The surface this binder covered was made of two helices and the stretch of loop between them, on a response regulator from Bacillaceae. It offered a run of hydrophobic side chains, with charged and polar ones alongside. The binder was a helical miniprotein of 64 residues. All structures and binding outcomes described here were predicted by a computer model, not measured.

Target sequence: MGTILIVDDSLFIRMKIAEIVQRAGYEVVGFGANGQEAIDLFNQLKPDLTLLDITMPIKDGLTALKEIKQKDVNAKVIMISAMAQDMVISQSIENGAIDFIEKPIRDLKILKVLGRVFSTNISN

Starting binder: DNAGGVDEAATRRRLAGLTMEQIDVEVTAIILSIATANPAERRRNRALPRIYMDELIERFRRQQ

The two are predicted to dock like this:
């Protein structure tokens, strides 16, 4: 089953997401609390998917996304953010995110997106 | 036998004395330290982060 890195500056949000994805059978391999940790943990863990918040201290998620994709063009990153304006969503996709999920976190939305990411042979 | 791998029971006992915030900080530090460690230490540490993650998620689940 797929490996997932979760990056959000809120411990509660990281645990909420982690509980949902673990229940679905995915492996959570790490937690990050800022954009610099997102980059460092991505490089160390090479996860199949990174779930990445935008608004974080030290380095924001859009900057981290750019750096992750610059280093690994095949990195799969999904943004999870309360900042769901059309411009922010467009910037996320332009910078290489494969999807965008608006907070608050909804179980079915996350699971649907994960199913698409990890089930490529079924969805064609 | 202390040469095989991570003692999950002992780890869980130590984690019981930590807050979720403390466990969270420690597990990130452990994962990042693997990049500076030798292969034998990395192999030993494959199980340790998982125990920390599972403890965090189990505590969160119990609070729901």
């Amino acid at each position: 089953m797929g490996t997932i890195l979760i990056v959000d500056d809120s411990l509660f949000i990281r645990m909420k997401i982690a509980e949902i994805v673990q229940r679905a059978g995915y492996e959570v391999v790490g937690f990050g609390a800022n954009g610099q940790e997102a980059i460092d943990l991505f490089n160390q863990l090479k996860p199949d998917l990174t779930l990445l918040d935008i608004t974080m201290p030290i380095k924001d998620g859009l900057t981290a996304l750019k750096e992750i994709k610059q280093k690994d063009v095949n990195a799969k990153v999904i943004m999870i953010s309360a900042m769901a304006q059309d411009m922010v969503i467009s910037q996320s996709i332009e910078n290489g995110a494969i999807d965008f999920i608006e907070k608050p976190i909804r179980d079915l939305k996350i699971l649907k997106v994960l199913g698409r990411v990890f089930s490529t042979n079924i969805s064609n | 036998d202390n040469a095989g791998g991570v003692d999950e029971a002992a780890t869980r006992r130590r984690l019981a004395g930590l807050t979720m915030e403390q466990i969270d900080v420690e597990v990130t530090a452990i994962i990042l330290s693997i990049a500076t460690a030798n292969p034998a230490e990395r192999r030993r540490n494959r199980a340790l982060p998982r125990i920390y993650m599972d403890e965090l998620i189990e505590r969160f689940r119990r609070q729901q």

The binder met the target with its second and third helices. Helix 2 reached from target L11, R14 and M15 across to D40, L41 and L45. Helix 3 lay against the target helix from F12 to Q22 and against the loop from V28 to F31. Each variant was made from the running best and compared with it.

The first mutation, A35L, enlarged a helix 2 alanine that only grazed target Q44. Predicted binding weakened relative to the starting design. The leucine did settle against Q44, but binder T28 lost its contact with target L41, so the extra bulk may have eased the helix away from a more useful contact.

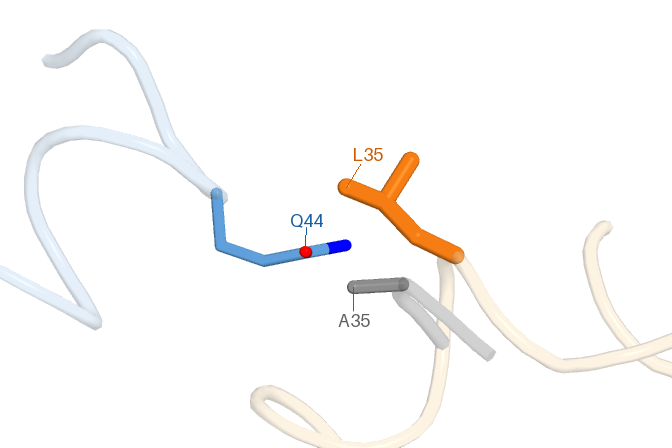
A35L beside target Q44, with the old side chain in gray, the new one in orange and the target in blue. Dashes in these pictures mark polar contacts in a single prediction; the discussion ignores those that don't recur across predictions.

E8V/R42A removed a charge from helix 1 and another from helix 3, at positions with no steady contact with the target. For binding, the pair was predicted to be beneficial, and it became the running best. Neither new side chain engaged the target, so the contacts do not explain the gain, and neither mutation can be credited alone.

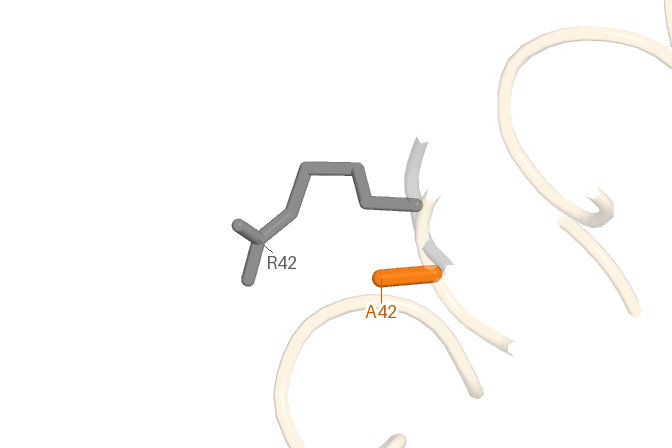
R42A, with no target residue near enough to be drawn.

I31M put a long, flexible methionine in place of a helix 2 isoleucine that rested on target L41, Q44 and L45. In this mutant, modelled binding was greatly diminished. The methionine kept L41 but traded Q44 and L45 for target G30. Binder I34, A35 and A37 picked up contacts, while binder T28 lost its hydrogen bond to the backbone of target F31, and binder E21 and L32 let go of target L11 and D40. The compact, branched isoleucine probably helped seat the whole helix.

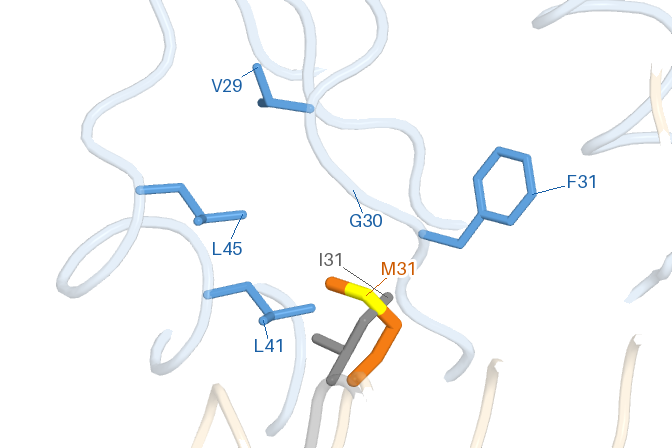
I31M near target G30, F31, L41 and L45, with the old binder laid onto the new pose.

I34N/Q64M changed a helix 2 isoleucine that leaned on target Q44, along with the binder's terminal glutamine, which had no regular partner. When introduced, the pair impaired predicted binding. N34 only brushed Q44, and binder I31 lost touch with it. M64 reached target E19 and binder R50 formed a salt bridge with target E27, but these additions apparently did not make up for the looser packing around Q44.

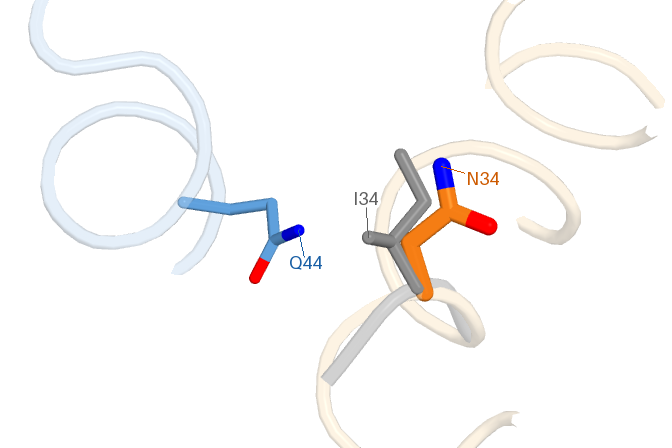
I34N beside target Q44.

L32H/F60Y altered both contact helices. Binder L32 had lain against target D40 and L41, and binder F60 among target F12, M15, K16 and E19. Computed binding weakened relative to the running best. The tyrosine kept the same neighbors, but the histidine made only glancing contact. Binder T28 lost its backbone hydrogen bond and I31 came off target L41, although binder A35 and R43 gained contacts. A polar ring may be a poor substitute for leucine here, though the tyrosine could share the blame.

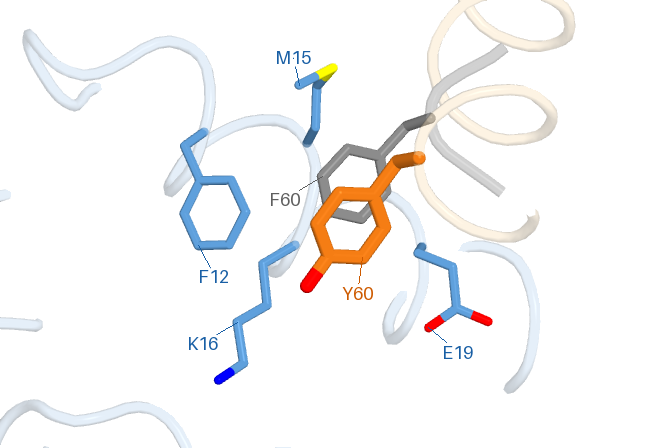
F60Y among target F12, M15, K16 and E19.

M53I replaced a helix 3 methionine that lay over V28, G30 and F31 of the target loop. The mutation was predicted to be beneficial for binding, and it joined E8V/R42A in the running best. The isoleucine kept V28 and F31 and touched target V29 in place of G30. It is still hydrophobic but has fewer rotatable bonds than methionine, so it may have fitted the loop while giving up less freedom of movement.

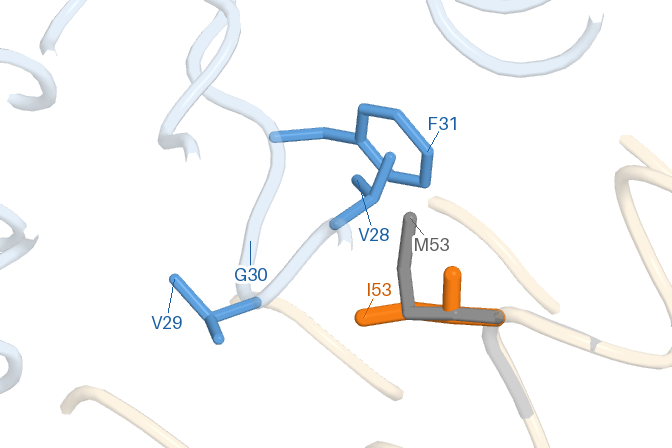
M53I against target V28, V29, G30 and F31.

T28V exchanged a hydroxyl for a methyl group on helix 2, where the threonine had hydrogen-bonded to the backbone of target F31 and touched target L41. Predicted binding was roughly preserved in the mutant, and the running best kept its threonine. The valine made no such bond and only skimmed target F31 and E37, while binder R50 paired with target E27. Either the hydrogen bond was worth little, or the new salt bridge offset its loss.

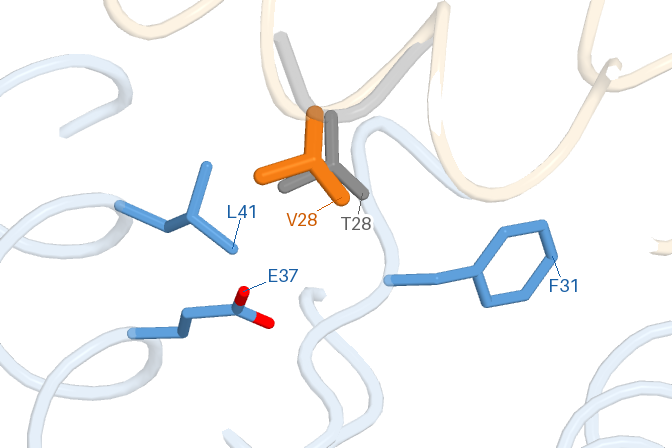
T28V near target F31, E37 and L41.

I31V/I53T shortened two isoleucines, the first resting on target L41, Q44 and L45 and the second on target V28, V29 and F31. Introduced together, they severely impaired modelled binding. V31 kept all its partners, whereas T53 held only F31. The salt bridge from binder R50 to target E27 appeared here too. Lost hydrophobic cover on the loop valines is the likelier cause, although the smaller residue at position 31 may have contributed.

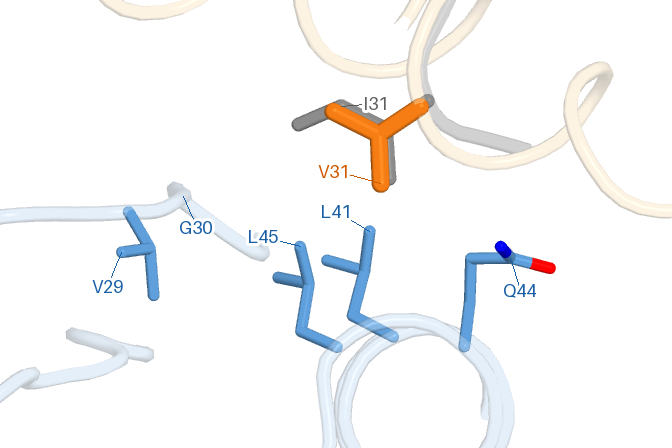
I31V near target V29, G30, L41, Q44 and L45.

E21D/L56V trimmed a helix 2 glutamate that touched target L11 and a helix 3 leucine that sat against target M15 and F31. The prediction was for weaker binding than the running best, and the binder took a different pose. D21 had no lasting contact, and V56 touched target L11 and M15 but no longer F31. The shorter side chains may have lacked the reach to hold the earlier arrangement.

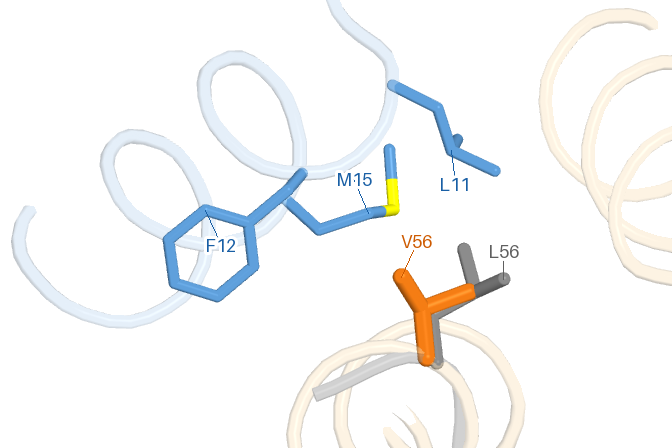
L56V near target L11, F12 and M15, with the old binder laid onto the new pose.

L32V/F60W shrank the leucine on target D40 and L41 and enlarged the ring among target F12, M15, K16 and E19. For computed binding, the combination was detrimental. The tryptophan kept those neighbors, but V32 left D40 and L41 and merely grazed target Q44. Binder T28 also came off L41, while binder A35 and R43 found contacts from target Q44 to K46. As with L32H/F60Y, a looser hold on L41 is a plausible cause, but it cannot be separated from the ring change.

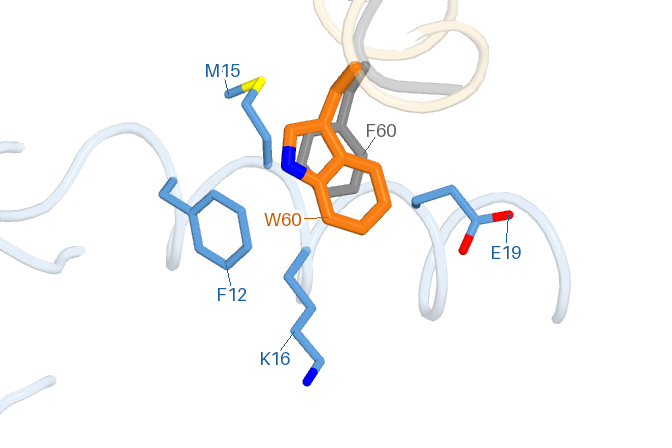
F60W among target F12, M15, K16 and E19.

I53Q/L56F changed neighbors on helix 3: the isoleucine on target V28, V29 and F31, and the leucine on target M15 and F31. The mutant's predicted binding was sharply diminished. The binder could not be placed on the target with any certainty, so there were no new contacts to interpret. A polar amide facing the hydrophobic loop, with a bulky ring one turn away, may have spoiled the fit around F31.

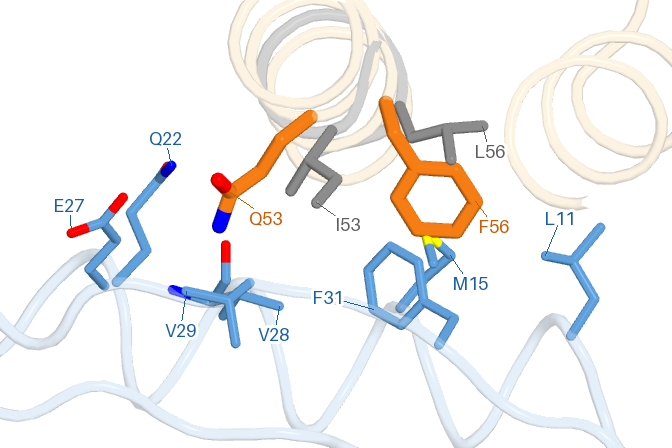
I53Q/L56F laid onto the earlier design's pose, near target M15, V28, V29 and F31.

F60L/R61L put leucines at adjacent helix 3 positions. The phenylalanine had nestled among target F12, M15, K16 and E19, while the arginine had formed a salt bridge with E19 and a hydrogen bond with target Q22. In this binder, the pair impaired predicted binding. L60 no longer reached E19, and L61 touched it but could make neither polar bond. Binder I53 and I57 also lost target F31 and Q22, respectively. New polar contacts with target Q44 and E27 seemingly could not compensate.

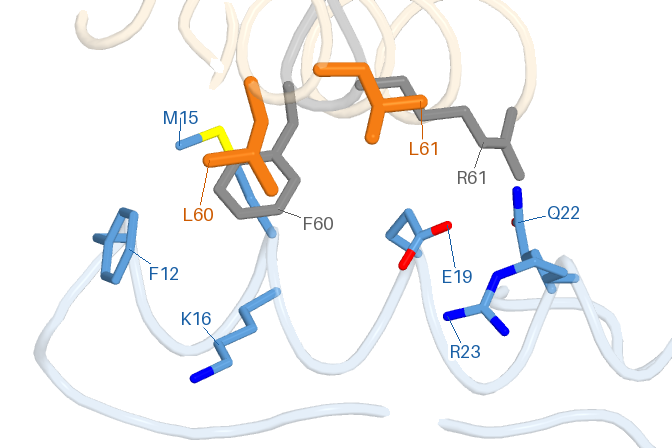
F60L/R61L beside target F12, M15, K16, E19 and Q22.

L56I/F60Y moved the branch point of the leucine on target M15 and F31, and added a hydroxyl to the ring among target F12, M15, K16 and E19. Modelled binding weakened relative to the running best. Both new residues kept the same partners, so the contacts offer no explanation. Tyrosine had now appeared in two variants that fared worse, but never alone.

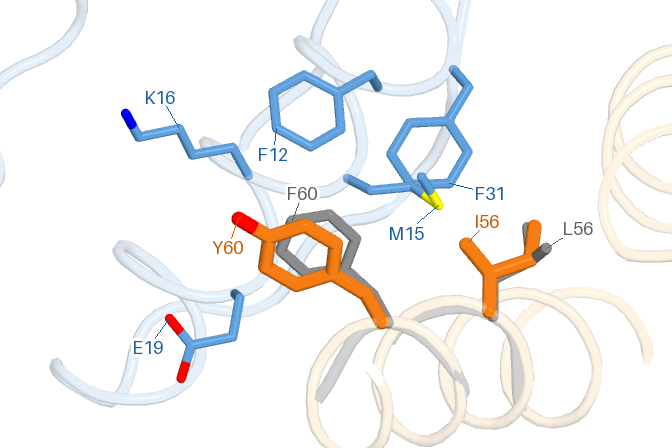
L56I/F60Y against target F12, M15, K16, E19 and F31.

D24S/A35R replaced a helix 2 aspartate that touched target L11 and formed a salt bridge with target R14, plus the alanine that skimmed target Q44. The pair was predicted to be strongly detrimental to binding. S24 only brushed target R14 and F31, R35 made no more of Q44 than alanine had, and binder E21 slipped off L11. Losing the negative charge opposite R14 is the most natural explanation, though the arginine may also have cost something, as leucine did at that position.

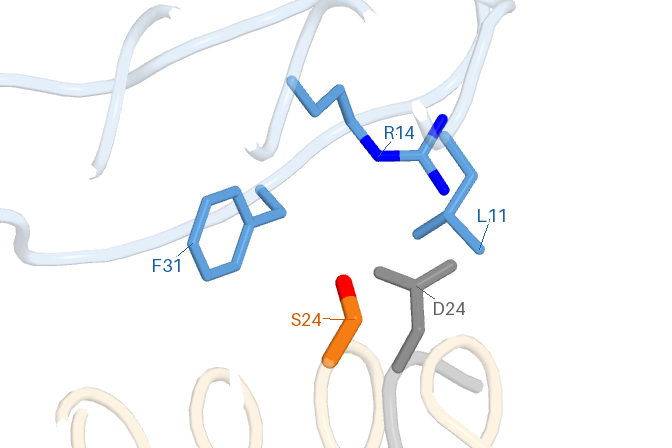
D24S near target L11, R14 and F31.

A29R placed a long, positive side chain at a helix 2 position that had no steady target contact. Computed binding was essentially preserved, and the mutation was not carried forward. The arginine found no partner either, which suggests that it pointed into solvent.

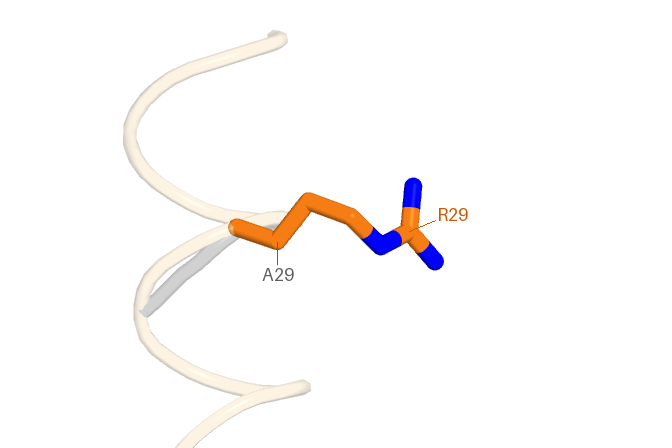
A29R, with no target residue within drawing distance.

Q22E added a negative charge at the binder's own Q22, another helix 2 residue with no regular target partner. Introducing it had no clear effect on predicted binding, and the running best stayed as it was. The glutamate also remained out of the interface, where its charge presumably mattered little.

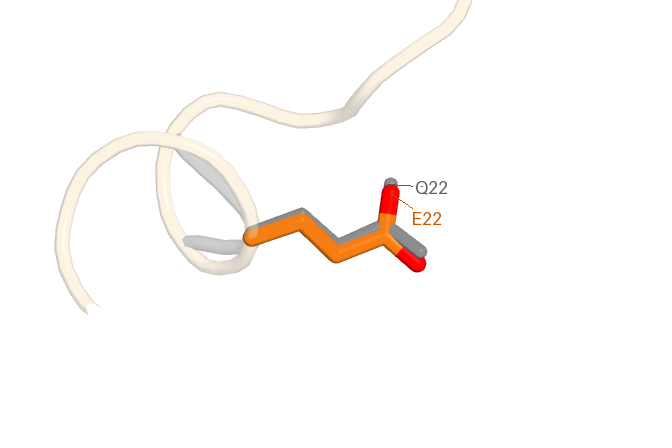
Binder mutation Q22E, with no target residue close enough to show.

I31L/L32K changed the helix 2 isoleucine on target L41, Q44 and L45 and the adjacent leucine on target D40 and L41. Predicted binding weakened greatly relative to the running best. L31 kept L41 but moved to target G30 and F31, and K32 only grazed target E37. Binder T28 lost both its hydrogen bond and its packing, and binder E21 left target L11, despite new contacts around target L41 and Q44. The shift resembled that of I31M, hinting that a branch next to the backbone at position 31 helps keep the helix in place, although the lysine also removed a hydrophobic contact.

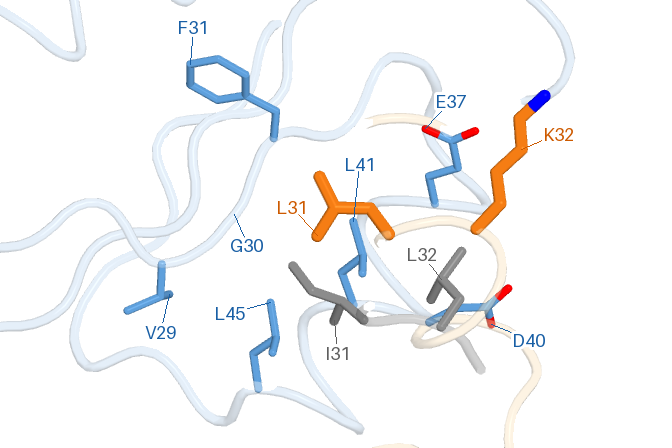
I31L/L32K near target G30, F31, E37, D40, L41 and L45.

The best design overall carried E8V/R42A/M53I. It was predicted to bind better than the starting design, with a confidently modelled interface.

Final binder: DNAGGVDVAATRRRLAGLTMEQIDVEVTAIILSIATANPAEARRNRALPRIYIDELIERFRRQQ

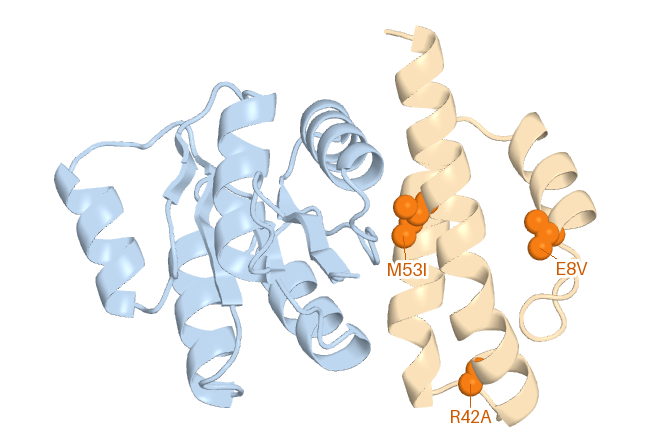
The final complex, with the target in pale blue, the binder in pale orange and the side chains of E8V/R42A/M53I as orange spheres.

Against this target, the predictions favored closely fitted hydrophobic side chains flanked by matched charges. On binder helix 3, that meant isoleucine at 53 over target V28, V29 and F31, the only gain traced to a single mutation. It also meant leucine at 56 on target M15 and F31, phenylalanine at 60 beside target F12, and arginine at 61 to engage target E19 and Q22. On helix 2, they favored aspartate at 24 opposite target R14, isoleucine at 31 and leucine at 32 around target L41, isoleucine at 34 by target Q44, and a small residue at 35. Most of these preferences came from paired mutations, so those at 31, 35 and 53 are the best supported. Binder M20, D54 and I57 also sat in the interface but were never varied.

Position 28 tolerated valine, and binder positions 22 and 29 accepted charge. The predictions argued against polar replacements at the hydrophobic contacts, against reshaping the side chains at 31, 56 and 60, and against giving up the salt bridges to target R14 and E19, even where new contacts appeared elsewhere.